User: The target is an HTH cro/C1-type domain-containing protein from Gammaproteobacteria: MTICNNCLSKSIEVLSAQETVKYKGKEIPFLIEYSLCSDCAHEFVSSEQVSNNDTRLRDYKKSIDGLLTSEEIRQARRQLKLTQEQASLVFGGGKNAFSKYERDEVSQSKAMDKLIRTCLHHPGAFKDLLQDAGISERT
The starting antibody Fv is: VH: EVQLVESGGGLVQPGGSLRLSCAASGFSVFKSAIHWVRQAPGKGLEWVGWIYRSIGATDYADSVKGRFTISADTSKNTAYLQMNSLRAEDTAVYYCARSYNALDYWGQGTLVTVSS VL: DIQMTQSPSSLSASVGDRVTITCRASQDIYNELAWYQQKPGKAPKLLIYSASKLASGVPSRFSGSGSGTDFTLTISSLQPEDFATYYCQQDQIIPFTFGQGTKVEIK

Predicted structure:
């Protein structure tokens, strides 16, 4: 439960505001989530809100960088019939890599991004990677 | 506000063809996964297939693979379900739905009846 | 394909009752499960995603739990408007299969 850090009130309203973030010379229109104390009108961003705002902002940065967004990675993996763990085995990046990409905790490398896209569009390449990883195609 | 509206359902003979439309508003069909889900009268939900244009993904349930084709026209913000070689068991209400996390917005459905 | 089995197929309950519906996946789907409510003549409505996350606008009396193969939808205090059929769906990998549904009848 969030408490106002100015007056200790529990009367907290969660709000959104339109902000503009600059990234690599482009302006990102971004809805930032923040808190308002109804009792003293103090505005603040909780630590959870900071994390969630950063996560949402990462997809805009991914788009500017030409990378698949978190949802696009999730859907690509599901199209390829891979669990998150299997995707990490097939594409590399460590056991939790795809969990992190899909939660926007980290951005995938450009090489990883190109590999995922290649497998989506070239079934033969994907089948080779499945065989290298020892994973059978699912029915 | 996000909306999906299906159209194009009707009565068709076995072996016939029909094209359903899913007109979307409030979001981009290019940047979102669009699913088709059907429900035979008195029966449960059955996933038919999906399209996600921005990643180039399209796939189908085995029951319709080779007969149905999903496409999208981004200039009209509309997805389509082309149904060929229709069978009696294809009789159902057909829904289109957007996926973000899960199927968060659904159309109202359009009825397809395949009968002699 | 991943089969989803719901239990029970139907149930009757009184207003105010706690109602529990279960869904079992034929293989480990982690938390990639959604719950939908469908009222007669209407499109399904998303209730729960990622096994336990409440969809926007859904009353807090609905909750989801589970991981792996066994999942539960709970209605803590059944209301008259909760008369509907409930479906689970695995959304881990295509094809995104649904359970057969659970019809909840009031009284």
């Amino acid at each position: 439960m969030t408490i106002c850090n100015n007056c200790l009130s529990k009367s907290i309203e969660v709000l959104s505001a339109q902000e503009t973030v600059k990234y690599k010379g482009k302006e990102i229109p971004f809805l930032i989530e923040y808190s308002l104390c109804s009792d003293c009108a103090h505005e603040f961003v909780s630590s959870e809100q900071v994390s969630n705002n950063d996560t949402r902002l990462r997809d805009y940065k991914k788009s500017i960088d030409g990378l698949l967004t978190s949802e696009e990675i999730r859907q690509a993996r599901r199209q390829l019939k891979l669990t998150q763990e299997q995707a990490s085995l097939v594409f590399g990046g460590g056991k939790n890599a795809f969990s992190k990409y899909e939660r926007d905790e980290v951005s995938q490398s450009k090489a990883m991004d190109k590999l995922i896209r290649t497998c989506l569009h070239h079934p033969g390449a994907f089948k080779d990677l499945l065989q290298d990883a020892g994973i059978s195609e699912r029915t | 506000e996000v909306q999906l509206v299906e159209s194009g359902g009707g009565l068709v003979q076995p072996g016939g063809s029909l094209r359903l439309s899913c007109a979307a508003s409030g979001f981009s069909v290019f940047k979102s996964a669009i699913h088709w889900v059907r429900q035979a009268p008195g029966k449960g939900l059955e996933w038919v297939g999906w399209i996600y244009r921005s990643i180039g993904a399209t796939d189908y349930a085995d029951s319709v693979k080779g007969r149905f084709t999903i496409s999208a026209d981004t200039s009209k913000n509309t997805a389509y379900l082309q149904m060929n070689s229709l069978r009696a068991e294809d009789t159902a209400v057909y829904y289109c739905a957007r996926s973000y996390n899960a199927l968060d917005y659904w159309g109202q459905g359009t009825l397809v009846t395949v009968s002699s | 394909d991943i089969q989803m089995t719901q239990s029970p197929s139907s149930l009757s309950a009184s207003v105010g009752d706690r109602v529990t519906i279960t869904c079992r996946a034929s293989q480990d789907i982690y938390n990639e499960l959604a719950w939908y409510q469908q009222k007669p003549g209407k499109a399904p409505k998303l209730l729960i995603y990622s096994a336990s996350k409440l969809a926007s606008g859904v009353p807090s009396r609905f909750s989801g739990s589970g991981s792996g193969t066994d999942f539960t939808l709970t209605i803590s205090s059944l209301q008259p408007e909760d008369f509907a059929t409930y479906y689970c769906q695995q959304d881990q990998i295509i094809p995104f299969t649904f359970g057969q549904g659970t019809k909840v009848e009031i009284k």
How does it sit on the target?

Reply: All structures and binding outcomes here are predictions from modelling, not measurements. Numbering runs sequentially along each chain.

The Fv grips a helical stretch of the target. VH Trp50, Tyr52 and Ile55 cover target Glu72, Gln75, Ala76 and Gln79, while VH Tyr100 rests on target Glu71. VL Glu32 and Asp91 form salt bridges with target Arg77 and Arg74, respectively. VL Ile93, Ile94 and Phe96 lie around target Arg78 and Lys81.

User: True or false: swapping VL glutamine 92 to leucine weakens predicted binding.

Reply: False; it is predicted to bind about as well. The glutamine only brushes the target. Leucine packs against target Thr83 and makes a backbone hydrogen bond to target Arg77, but VL Ile94 loses its packing with target Lys81. These changes may cancel. The start remains the running best.

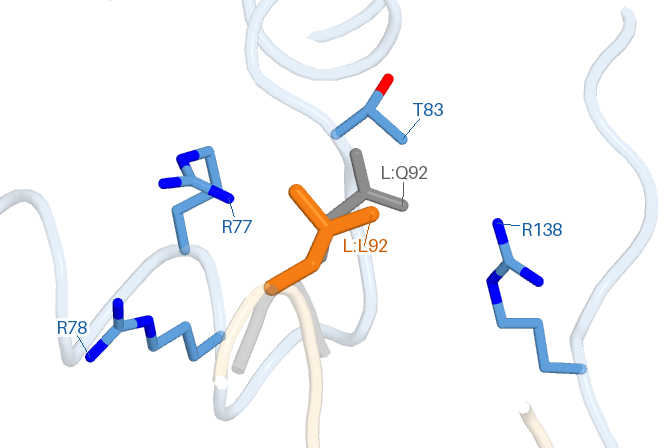
VL glutamine 92 (gray) to leucine (orange), with target Arg77, Arg78, Thr83 and Arg138 in blue. Here and below, any dashes link polar atoms that lie close in one sampled model; only those that persist from model to model count as bonds in the text.

User: Predict the consequence of VL isoleucine 93 to leucine plus VL isoleucine 94 to threonine.

Reply: Weaker engagement is expected. VL position 93 loses target Leu82. VL Thr94 hydrogen-bonds to target Lys81, but gives up isoleucine's packing against target Gln79 and Lys81 and its backbone pairing with target Arg78. A small polar side chain may cover this patch poorly, though either swap could be responsible. Neither is kept.

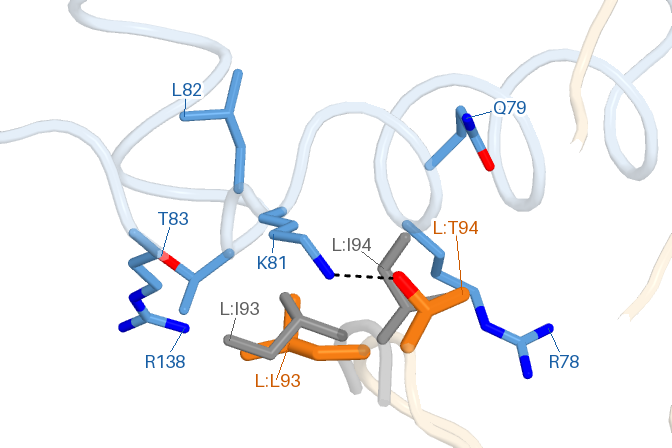
VL isoleucine 93 to leucine and isoleucine 94 to threonine, with target Arg78, Gln79, Lys81 and Leu82.

User: Is the VL aspartate 91 to lysine variant better, worse or the same?

Reply: Far worse, by prediction. Aspartate pairs with target Arg74 and makes a backbone hydrogen bond to target Arg78. With lysine, no reliable bound arrangement emerges. The likely cause is a positive charge placed beside these arginines, turning attraction into repulsion. Aspartate stays.

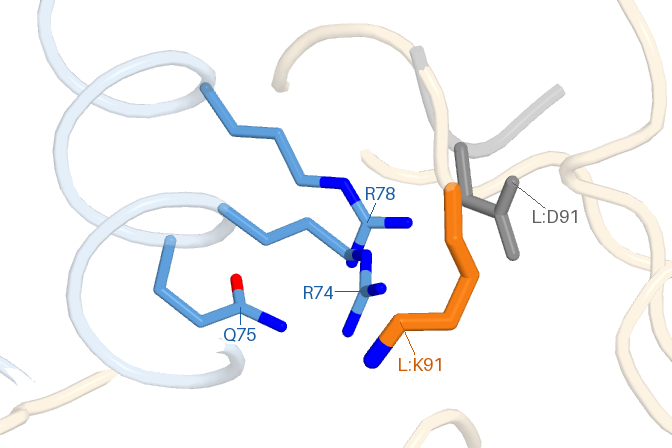
VL aspartate 91 to lysine, with target Arg74, Gln75 and Arg78.

User: Verdict on VH arginine 53 to lysine with VL isoleucine 94 to leucine?

Reply: Predicted to be beneficial, so this becomes the running best. Neither residue at VH position 53 holds a lasting target contact. VL Leu94 keeps the backbone pairing with target Arg78, shifts its packing onto that arginine and adds a backbone hydrogen bond to target Lys81. Elsewhere, VH Asp59 forms a salt bridge with target Lys81, and VH Ile55 reaches target Leu120. The fit may improve broadly, but neither swap can take sole credit.

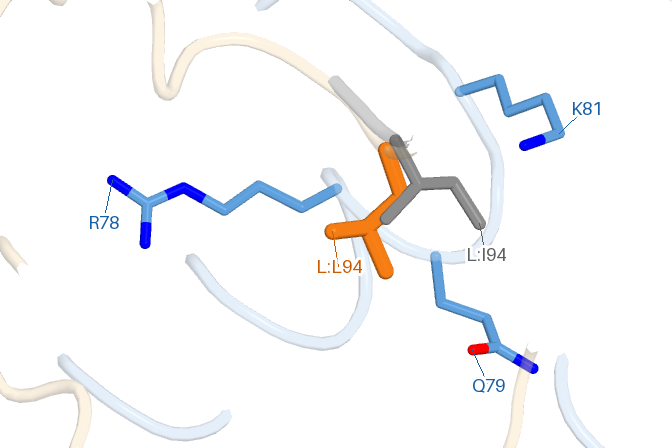
VL isoleucine 94 to leucine, with target Arg78, Gln79 and Lys81.

User: Does VL tyrosine 30 to phenylalanine plus VL phenylalanine 96 to leucine give a tighter or looser binder?

Reply: Much looser, as modelled. VL position 30 loses a faint contact with target Gln84, and VL position 96 no longer rests against target Arg78. VH Asn101 also loses backbone hydrogen bonds to target Glu71 and Arg78. An aromatic ring at VL position 96 may support the neighbouring loops, though that swap is not isolated. Both are dropped.

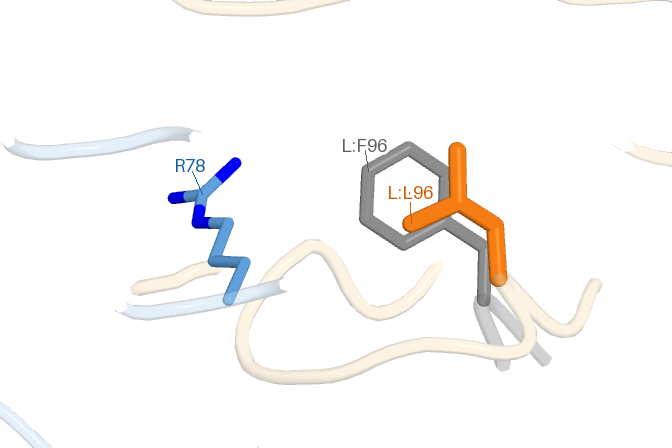
VL phenylalanine 96 to leucine, with target Arg78.

User: Is complex formation favoured or disfavoured by VH alanine 57 to valine?

Reply: Favoured, in the prediction. Alanine packs against target Gln79, and valine also reaches target Leu120, so its extra methyl groups plausibly fill spare room. VH Asp59 trades its salt bridge with target Lys81 for packing and a hydrogen bond with target Gln79, while VH Lys31 pairs with target Glu72. Valine joins the running best.

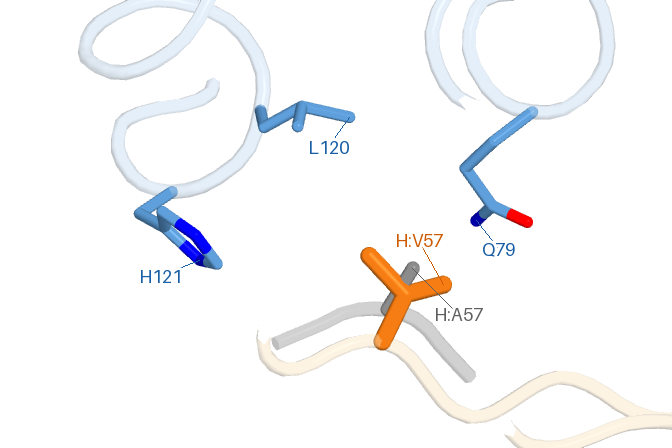
VH alanine 57 to valine, with target Gln79, Leu120 and His121.

User: True or false: with VL isoleucine 93 to glutamate and VL leucine 94 to aspartate, predicted binding falls below the running best.

Reply: True; it is expected to bind far less well. The original pair covers target Arg78, Gln79, Lys81, Leu82 and Arg138, whereas the variant cannot be placed with confidence. Despite its positive charge, this patch may prefer nonpolar partners for the long carbon stems of its side chains. Neither swap is kept.

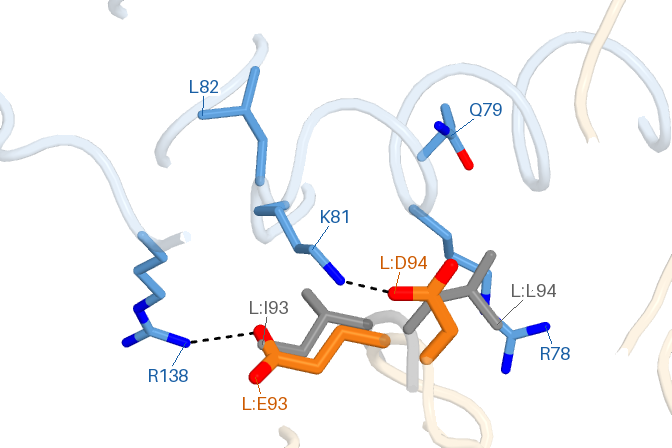
VL isoleucine 93 to glutamate and leucine 94 to aspartate, with target Arg78, Lys81, Leu82 and Arg138.

User: Predict the effect of VH tryptophan 50 to aspartate with VL glutamine 92 to tyrosine.

Reply: Much weaker engagement is expected. Tryptophan lies against target Gln75 and Gln79 and hydrogen-bonds to the latter, which aspartate merely grazes. VL Tyr92 adds packing with target Arg77 and a hydrogen bond to the backbone of target Gln84, while VL Leu94 loses its backbone pairing with target Arg78. Losing the large ring probably outweighs the gains, though the swaps are not separated. Both are dropped.

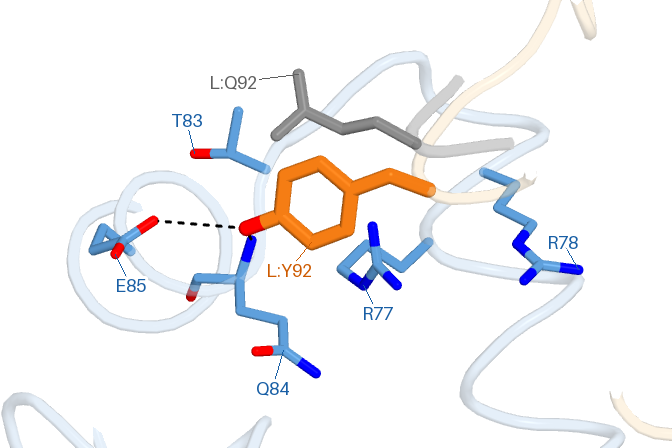
VL glutamine 92 to tyrosine, with target Arg77, Thr83 and Gln84.

User: Is VL phenylalanine 96 to tryptophan better, worse or the same as the running best?

Reply: About the same, as computed. Phenylalanine packs against target Arg78, whereas tryptophan only skims it and target Gln75. VL Glu32 gains a salt bridge to that arginine, which may compensate, and aromatic bulk may matter more here than the exact contact. Phenylalanine stays.

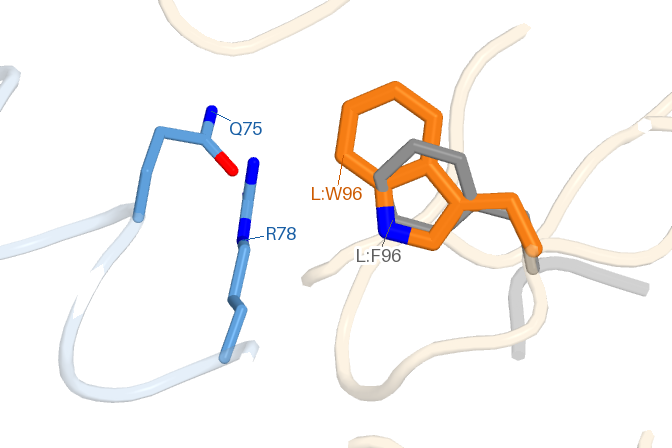
VL phenylalanine 96 to tryptophan, with target Gln75 and Arg78.

User: Verdict on VH leucine 103 to isoleucine with VL leucine 94 back to isoleucine?

Reply: Beneficial by prediction, and both enter the running best. VH position 103 has no stable target contact either way. VL Ile94 keeps the backbone pairing with target Arg78 and moves its packing from that residue to target Lys81. New links join VL Glu32 to target Arg78, VL Gln92 to target Arg138, and VH Asn101 to target Gln75. The VH swap may adjust its loop indirectly, but its share is unknown.

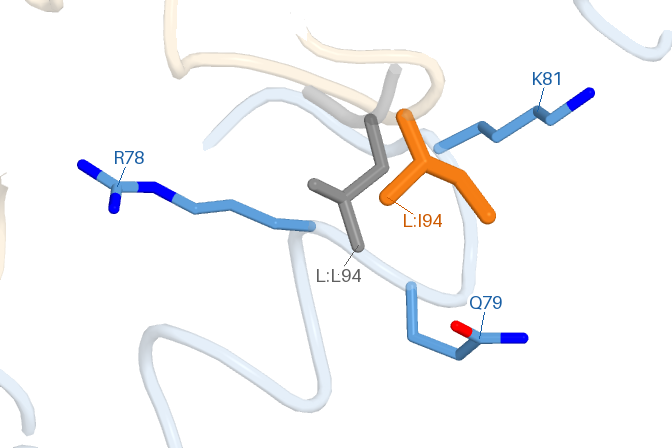
VL leucine 94 to isoleucine, with target Arg78, Gln79 and Lys81.

User: Is the variant with VH serine 99 to glycine and VH tyrosine 100 to proline tighter or looser?

Reply: Far looser, in the model. Proline keeps tyrosine's contact with target Glu71, and both new residues make backbone hydrogen bonds to target Gln75. However, neighbouring VH Asn101 loses its hold on target Glu71, Arg74 and Gln75. Flexible glycine beside rigid proline may reshape the loop at that residue's expense. Neither is kept.

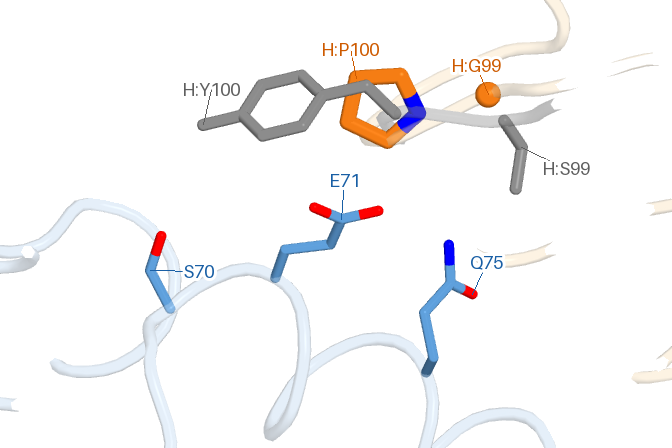
VH serine 99 to glycine and tyrosine 100 to proline, with target Ser70, Glu71 and Gln75.

User: Do VH tyrosine 52 to histidine and VH aspartate 59 to histidine favour or disfavour the complex?

Reply: They are predicted to disfavour it. VH His52 still meets target Gln75 but shifts from target Glu72 to Glu71, forming a hydrogen bond there. VH His59 hardly reaches target Gln79, which aspartate both packs against and hydrogen-bonds to. VH Asn101 also loses backbone bonds to target Glu71 and Gln75. The losses seem to dominate, and the running best stands.

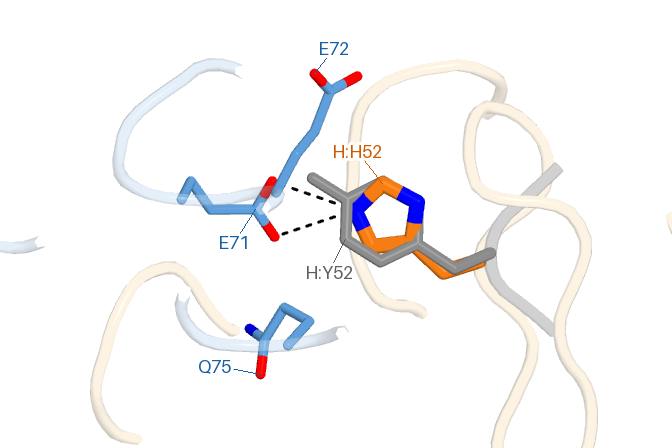
VH tyrosine 52 to histidine, with target Glu71, Glu72 and Gln75.

User: True or false: VH isoleucine 55 to alanine with VH glycine 56 to threonine lowers predicted binding.

Reply: True, and the predicted drop is large, with no dependable placement on the target. Isoleucine nestles against target Glu72, Ala76 and Leu120, and glycine just touches target His121. Alanine may leave a gap, or threonine may strain a turn that needs glycine. Both swaps are dropped.

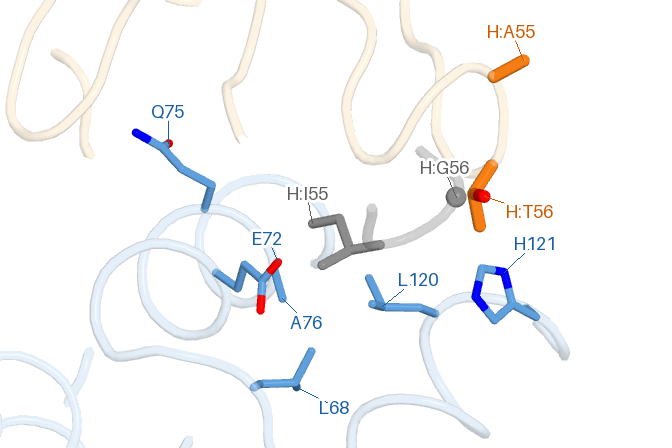
VH isoleucine 55 to alanine and glycine 56 to threonine, laid onto the earlier design's pose, with target Glu72, Ala76, Leu120 and His121.

User: Predict the consequence of VL isoleucine 93 to tyrosine plus VL isoleucine 94 to tyrosine.

Reply: Little change in engagement is expected. VL Tyr93 keeps the packing with target Lys81 and Arg138, hydrogen-bonds to the latter and reaches target Leu82. VL Tyr94 loses the backbone pairing with target Arg78, but packs against it and hydrogen-bonds to target Gln75. Large uncharged side chains can apparently offset that loss. The isoleucines stay.

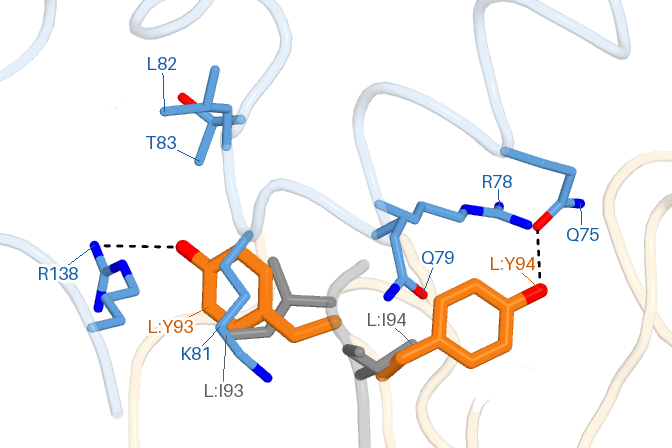
VL isoleucines 93 and 94 to tyrosine, with target Gln75, Arg78, Lys81, Leu82 and Arg138.

User: Which design is best overall?

Reply: The one carrying VH Lys53, Val57 and Ile103, with VL back at its starting sequence. It is predicted to bind far better than the start, with a confidently modelled interface: VH: EVQLVESGGGLVQPGGSLRLSCAASGFSVFKSAIHWVRQAPGKGLEWVGWIYKSIGVTDYADSVKGRFTISADTSKNTAYLQMNSLRAEDTAVYYCARSYNAIDYWGQGTLVTVSS VL: DIQMTQSPSSLSASVGDRVTITCRASQDIYNELAWYQQKPGKAPKLLIYSASKLASGVPSRFSGSGSGTDFTLTISSLQPEDFATYYCQQDQIIPFTFGQGTKVEIK

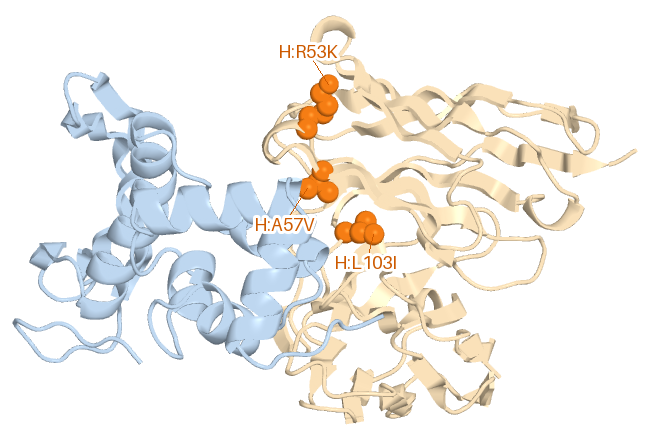
The final complex, with the target pale blue, the binder pale orange and side chains that differ from the start as orange spheres.

User: What does this target want from a binder?

Reply: In VH, the predictions favour aromatic Trp50 and Tyr52 over target Gln75, branched nonpolar Ile55 against target Ala76 and Leu120, and Val57 and Asp59 at target Gln79. They also favour a loop shape that lets VH Asn101 bond along the target helix.

In VL, they favour acidic Glu32 and Asp91 beside target Arg77 and Arg78, an aromatic ring at position 96, and bulky uncharged residues at positions 93 and 94 around target Lys81.

They argue against positive charge at VL 91, acids at VL 93 and 94, small replacements at VH 50 or 55, and glycine with proline at VH 99 and 100. Of these warnings, only the first rests on a lone swap; the others are inferred from pairs.